The binder covers a patch of short loops and neighbouring helices on its target, a bacterial SiaC family regulatory phosphoprotein domain-containing protein. A 94-residue minibinder, it meets this surface with a β-sheet and nearby loops.

Target sequence: MDNLIIEATRSSPAIQFDADRHYLSICGESYPENAAAFYAPVFAWLKAFLAGLNDPATAVQVNLEIRYLNSSSTKVMLNFLDLLEQAAQDGKQIRVHWFYDPDNEAVLECGQDFSEELQALTFKLVEKG

Starting binder: RRYRFRRELDGFGEFDLIAQFEIDEEGNRHVFIDAIKDGKIYHAFLLVDRDGRKIQAERFMIPPDLRDAIAEAFESHPDMRAAAAERFAELEAL

The predicted pose of the binder on its target:
Amino acid sequence: MDNLIIEATRSSPAIQFDADRHYLSICGESYPENAAAFYAPVFAWLKAFLAGLNDPATAVQVNLEIRYLNSSSTKVMLNFLDLLEQAAQDGKQIRVHWFYDPDNEAVLECGQDFSEELQALTFKLVEKG
Amino acid sequence: RRYRFRRELDGFGEFDLIAQFEIDEEGNRHVFIDAIKDGKIYHAFLLVDRDGRKIQAERFMIPPDLRDAIAEAFESHPDMRAAAAERFAELEAL
């Protein structure tokens, strides 16, 4: 399947999803005017990628380096992680790294709150720097 | 499109509120509110009916009493209700 590459803007993150490398990256700030529209291709890609992930030995790395989330993007991220959590419950090997700047307590707290919603998914808070 | 209003929330003080309105793939109407006071931002996720009344509010990352106060502030704000109705109509035409 093709990779998903979306360039960052002032209000939306860079998306770099690489199917062959099993590497998914979201980086930047997220407060798009229409979060549903911006993230629709992200969810479509993820669902297809997970459905095609047939080798149980294959590990997927997901790197989330998001410096700011507004309310609509926070809801999107919750839904995004829920899809990964369900895939992990189905036995897929998925590791999520949530990157935070130690000077950005809001992002650390956000990652901690997301972690509390997850059970099967490997979710690690990673201090930058 | 973002819509700003300011309200005294009973028991919590005065907040700057920033609303966004979205319709998901299933046709559900979402009101997303950033509630800002003293440099701290709270996120409220409201599901509303066609009249703009709250059907459901998420519990994630927000004290329940503050979330309910934000929902009441939106529901009782005629200009925000009108803006939401106009925006949802625009989104449905797309």

Every structure and binding change here comes from computer prediction, with no laboratory measurement. Each variant is made from the reference, the best design so far, and compared with it. All substitutions are in the binder.

What happens when H43N and F45L are made together in the fourth strand? H43 hydrogen-bonds to target L69 and S71 and rests against N70, while F45 lies on target S71, T74 and K75. The pair is predicted to diminish binding sharply, and no reliable bound arrangement emerges. Smaller side chains probably cover this spot less well than the rings, though either substitution could be responsible.

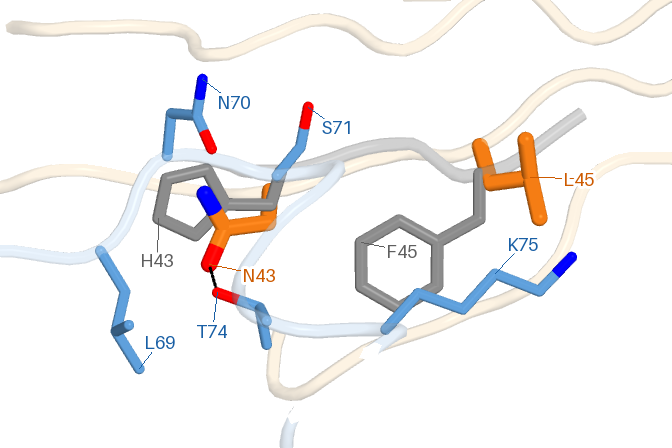
H43N and F45L beside target L69, N70, S71, T74 and K75, with old side chains gray, new ones orange and target residues blue. These views use one predicted model apiece and draw its polar contacts as dashes; the text goes by what most predictions agree on, which may be fewer bonds.

How does F32S fare? This third-strand phenylalanine covers target S71, S72 and K75. The variant underperforms badly in silico and cannot be placed on the target with confidence. Serine is likely too small and polar to replace the ring's broad contact.

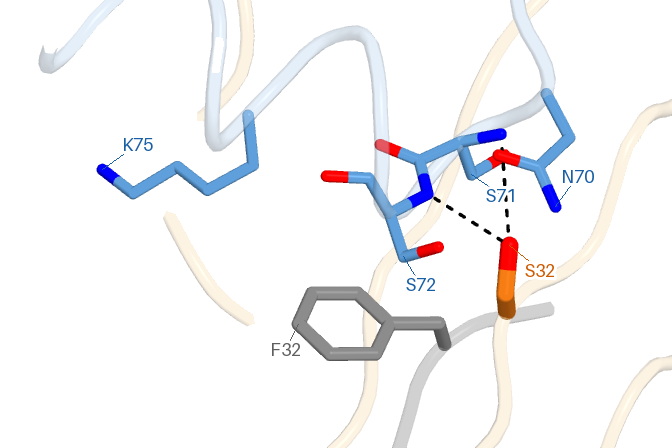
F32S beside target S71, S72 and K75.

What about D34N with Y42F? D34, in the third strand, leans on target N70 and hydrogen-bonds to both the backbone and side chain of S71. Y42, in the fourth, only grazes that serine. The combination is predicted to be very harmful, leaving the binding mode uncertain. Asparagine trades an acceptor oxygen for a donor group, which may upset the bonds to S71, but the lost tyrosine hydroxyl could also matter.

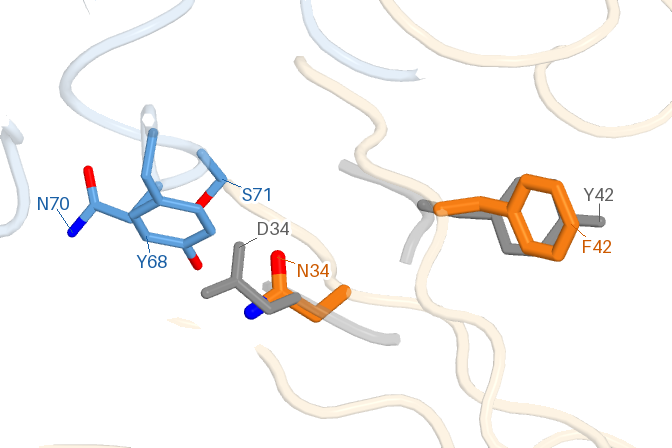
D34N and Y42F near target Y68, N70 and S71.

What follows from combining F32M and F60L? F32 covers target S71, S72 and K75, and the loop residue F60 sits among target T74, L78, D113, F114 and E117. Binding is predicted to weaken greatly, with no dependable model of the complex. Both replacements are hydrophobic, so ring size and shape may matter at one or both sites.

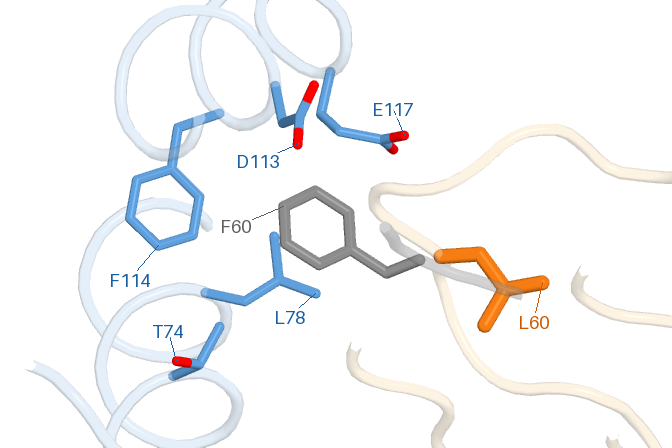
F60L among target T74, L78, D113, F114 and E117.

How do Q20R and I41N affect the design? Q20, in the second strand, hydrogen-bonds to target N70 and the backbone of P32 and E33. I41, in the fourth, brushes target Y68. In silico, the variant underperforms by a wide margin and finds no convincing fit. Arginine may be too long for glutamine's hydrogen bonds, though a polar residue at 41 could share the blame.

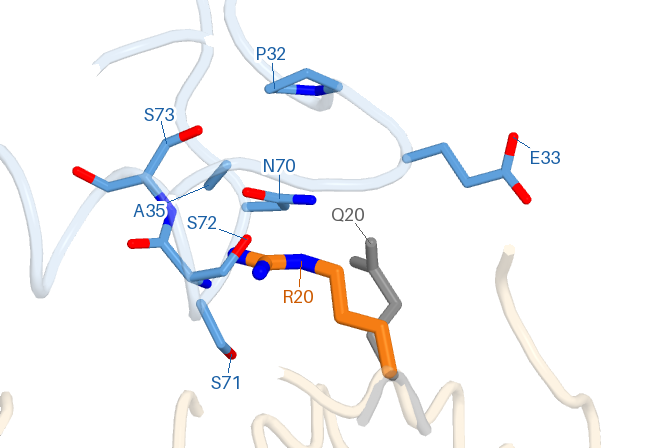
Q20R, laid onto the earlier design's pose, near target P32, E33, N70 and S72.

What does R2F do? R2, in the N-terminal loop, makes only glancing contact with target Y31. The substitution is predicted to boost binding greatly, and this variant becomes the reference. F2 settles against target Y31 and E33. Binder R1 now bonds backbone to backbone with E33, and Q20 gains a hydrogen bond to target S72, although F45 loses contact with K75. The ring probably gives the target loop a firmer nonpolar partner than flexible arginine does.

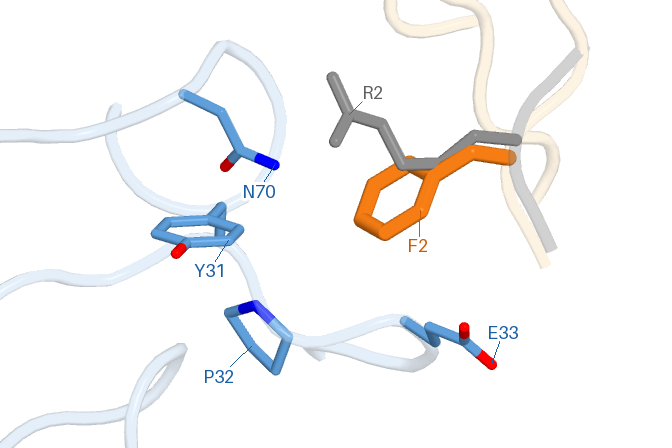
R2F beside target Y31, P32 and E33.

What is the effect of F32Y, which adds a hydroxyl to the ring over target S71, S72 and K75? It is predicted to be harmless but no improvement, so the reference stays. Tyrosine touches the same residues. Set beside the serine result, this suggests that the ring is what counts.

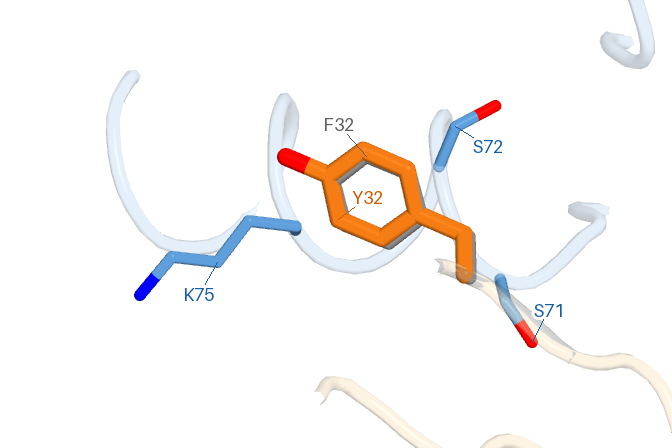
F32Y beside target S71, S72 and K75.

What comes of the loop substitutions R50E and M61K? R50 has no lasting contact with the target, while M61 rests on target C110 and D113. Together they are predicted to strengthen binding, and both enter the reference. E50 stays clear of the target. K61 gives up C110 but forms a salt bridge with D113, while binder H43 gains contact with target T74, and F45 with L78. A positive charge plausibly suits this acidic helix, although neither substitution is tested alone.

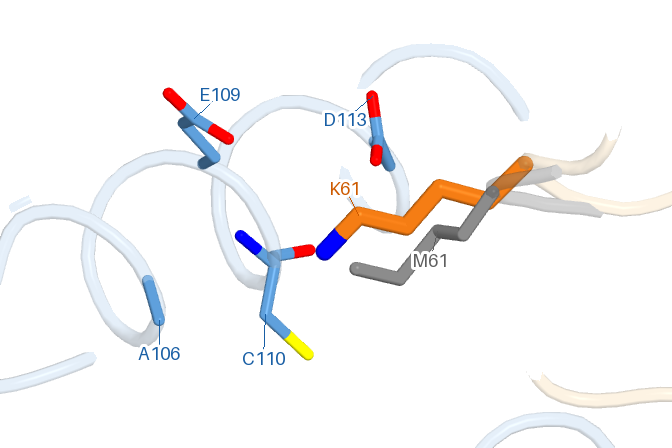
M61K near target E109, C110 and D113.

How does the design respond to F2V with E58H? In the current reference F2 lies against target E33, and the loop residue E58 forms a salt bridge with target K75. A steep drop in binding is predicted. V2 hardly reaches E33, H58 only skims K75 and L78, and binder E22 loses its contact with target A35 and its bond to the A36 backbone. Losing the ring, the charge pair or both could account for the drop.

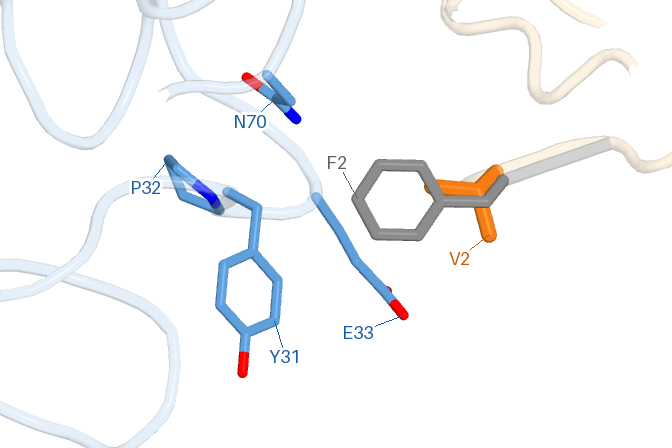
F2V beside target Y31, P32 and E33.

What if D34T alters the aspartate that touches target N70 and bonds to the backbone and side chain of S71? The variant heavily underperforms in silico. Threonine keeps a hydrogen bond to the S71 side chain but loses the backbone bond and the N70 contact. Binder H43 also loses its bond to the target L69 backbone, and R1 bonds differently to E33. The carboxylate seems to organize this junction, a reading that also fits the variant containing D34N.

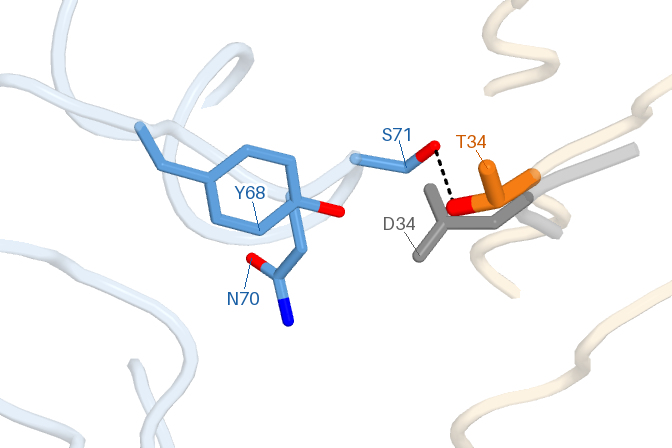
D34T near target Y68, N70 and S71.

Where do K40R and A44V lead? Both lie in the fourth strand, where K40 makes no steady target contact and A44 just grazes target S71. This variant outperforms the reference in silico and replaces it. R40 and V44 touch the target no more than their predecessors, though binder E22 gains contact with target N34. Valine favors β-strands and might steady the sheet, but the contacts offer no clear explanation, and neither substitution can be singled out.

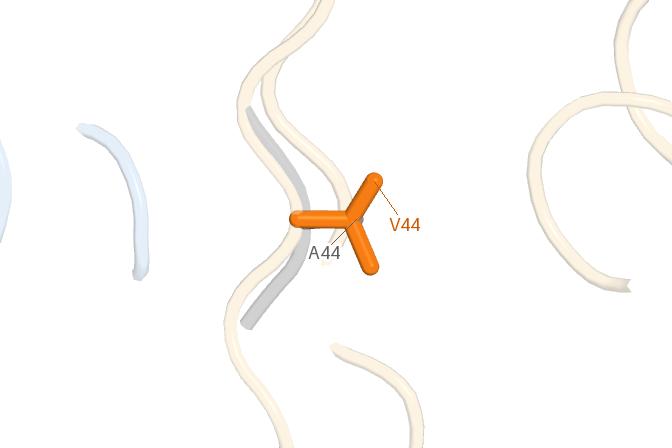
A44V, with no target residue close enough to be drawn.

What results from V48L in the fourth strand and D68A in the binder's first helix? Neither original residue is in regular contact with the target. The pair is predicted to be highly harmful. The new side chains also stay off the target, yet binder E22 loses contact with target N34 and A35, and F60 with E117. A shift within the binder's fold may be reaching the interface indirectly.

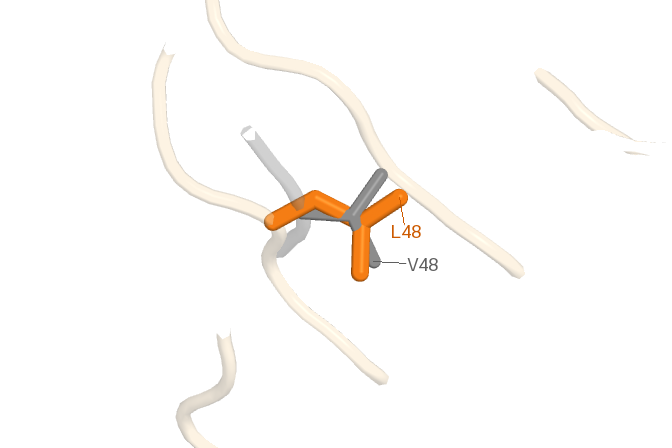
V48L, with no target residue near enough to be drawn.

How does F32Y behave in the updated reference, where F32 still covers target S71, S72 and K75? Predicted binding is essentially unchanged, and phenylalanine stays. Tyrosine keeps the same partners, so its hydroxyl apparently adds little.

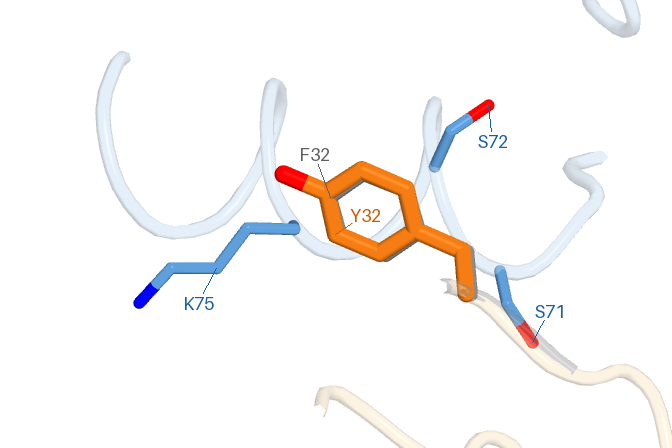
F32Y with target S71, S72 and K75.

And if F32Y is paired with L94Q? F32 has those same partners, while the C-terminal L94 has no stable target contact. The variant performs about as well as the reference in silico and is not carried forward. Y32 preserves the ring's contacts and Q94 remains outside the interface, which probably explains the tolerance.

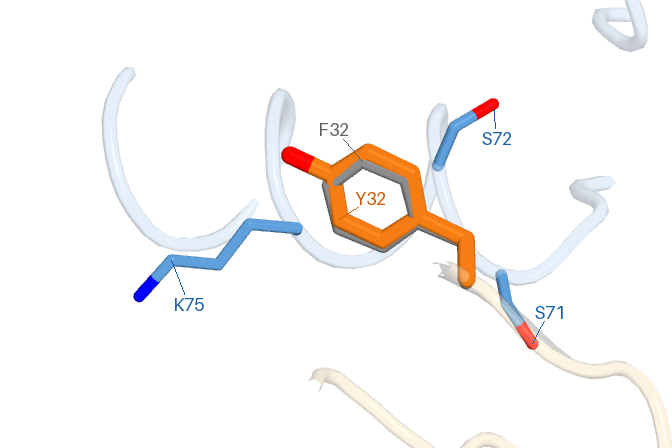
F32Y against target S71, S72 and K75.

What do R1G and L47Y bring? R1 hydrogen-bonds backbone to backbone with target E33, and L47, in the fourth strand, has no persistent target contact. The pair is predicted to be harmless, without a gain, so the reference holds. G1 only brushes E33, and Y47 stays off the target. The terminal hydrogen bond appears dispensable in this setting.

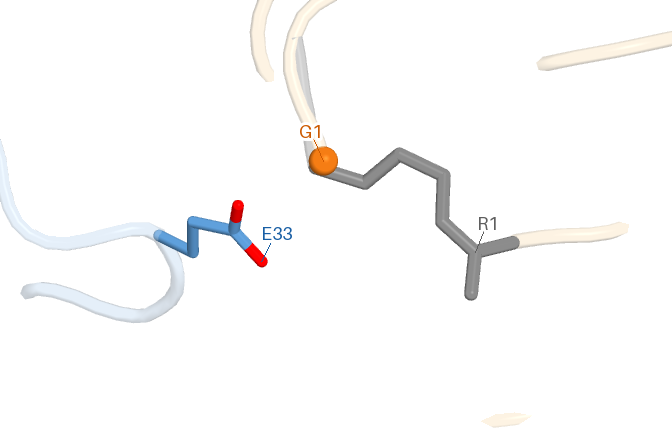
R1G beside target E33.

What does reversing a loop charge with D51R do? D51 has no consistent partner on the target. Binding is predicted to stay about level, and the reference is retained. R51 finds no partner either, so this charge probably matters little to the interface.

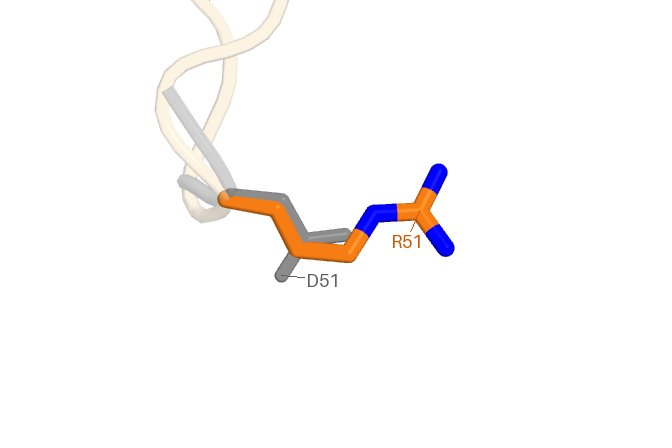
D51R, with no target residue within drawing range.

The best design overall carries R2F, K40R, A44V, R50E and M61K. It far outperforms the starting binder in silico, and its interface is modelled with confidence.

Final binder: RFYRFRRELDGFGEFDLIAQFEIDEEGNRHVFIDAIKDGRIYHVFLLVDEDGRKIQAERFKIPPDLRDAIAEAFESHPDMRAAAAERFAELEAL

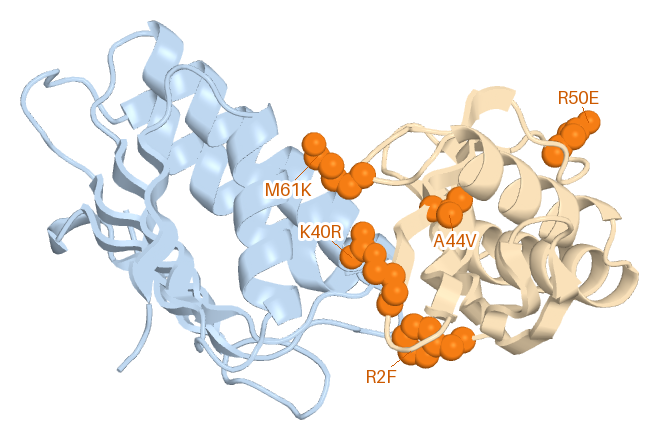
The final complex, with the target pale blue, the binder pale orange and side chains that differ from the start as orange spheres.

The predictions favor a polar centre flanked by aromatic rings. At the centre, target N70 and S71 are met by binder D34 and H43, with the I33 backbone also bonding to S71. Aspartate is preferred at 34. Binder Q20 and E22 supply hydrogen bonds to the target backbone at P32, E33, A35 and A36.

Around this centre, the models favor phenylalanine at binder position 2, against target Y31 and E33, and phenylalanine or tyrosine at 32, over S71, S72 and K75. Binder F45 and F60 cover target T74 and L78, with F60 reaching F114. Complementary charges complete the interface: binder E58 pairs with target K75, and K61 rests on D113 while, in the final model, forming a salt bridge with E116. The evidence for positions 20, 43, 45, 58, 60 and 61 comes only from paired substitutions, and E22 is never varied.

The predictions argue against replacing the interface rings with smaller or nonaromatic side chains, or removing the carboxylate at 34. They tolerate the changes tried at the binder's termini and at 47 and 51, but the result for V48L with D68A warns that residues off the interface can still matter.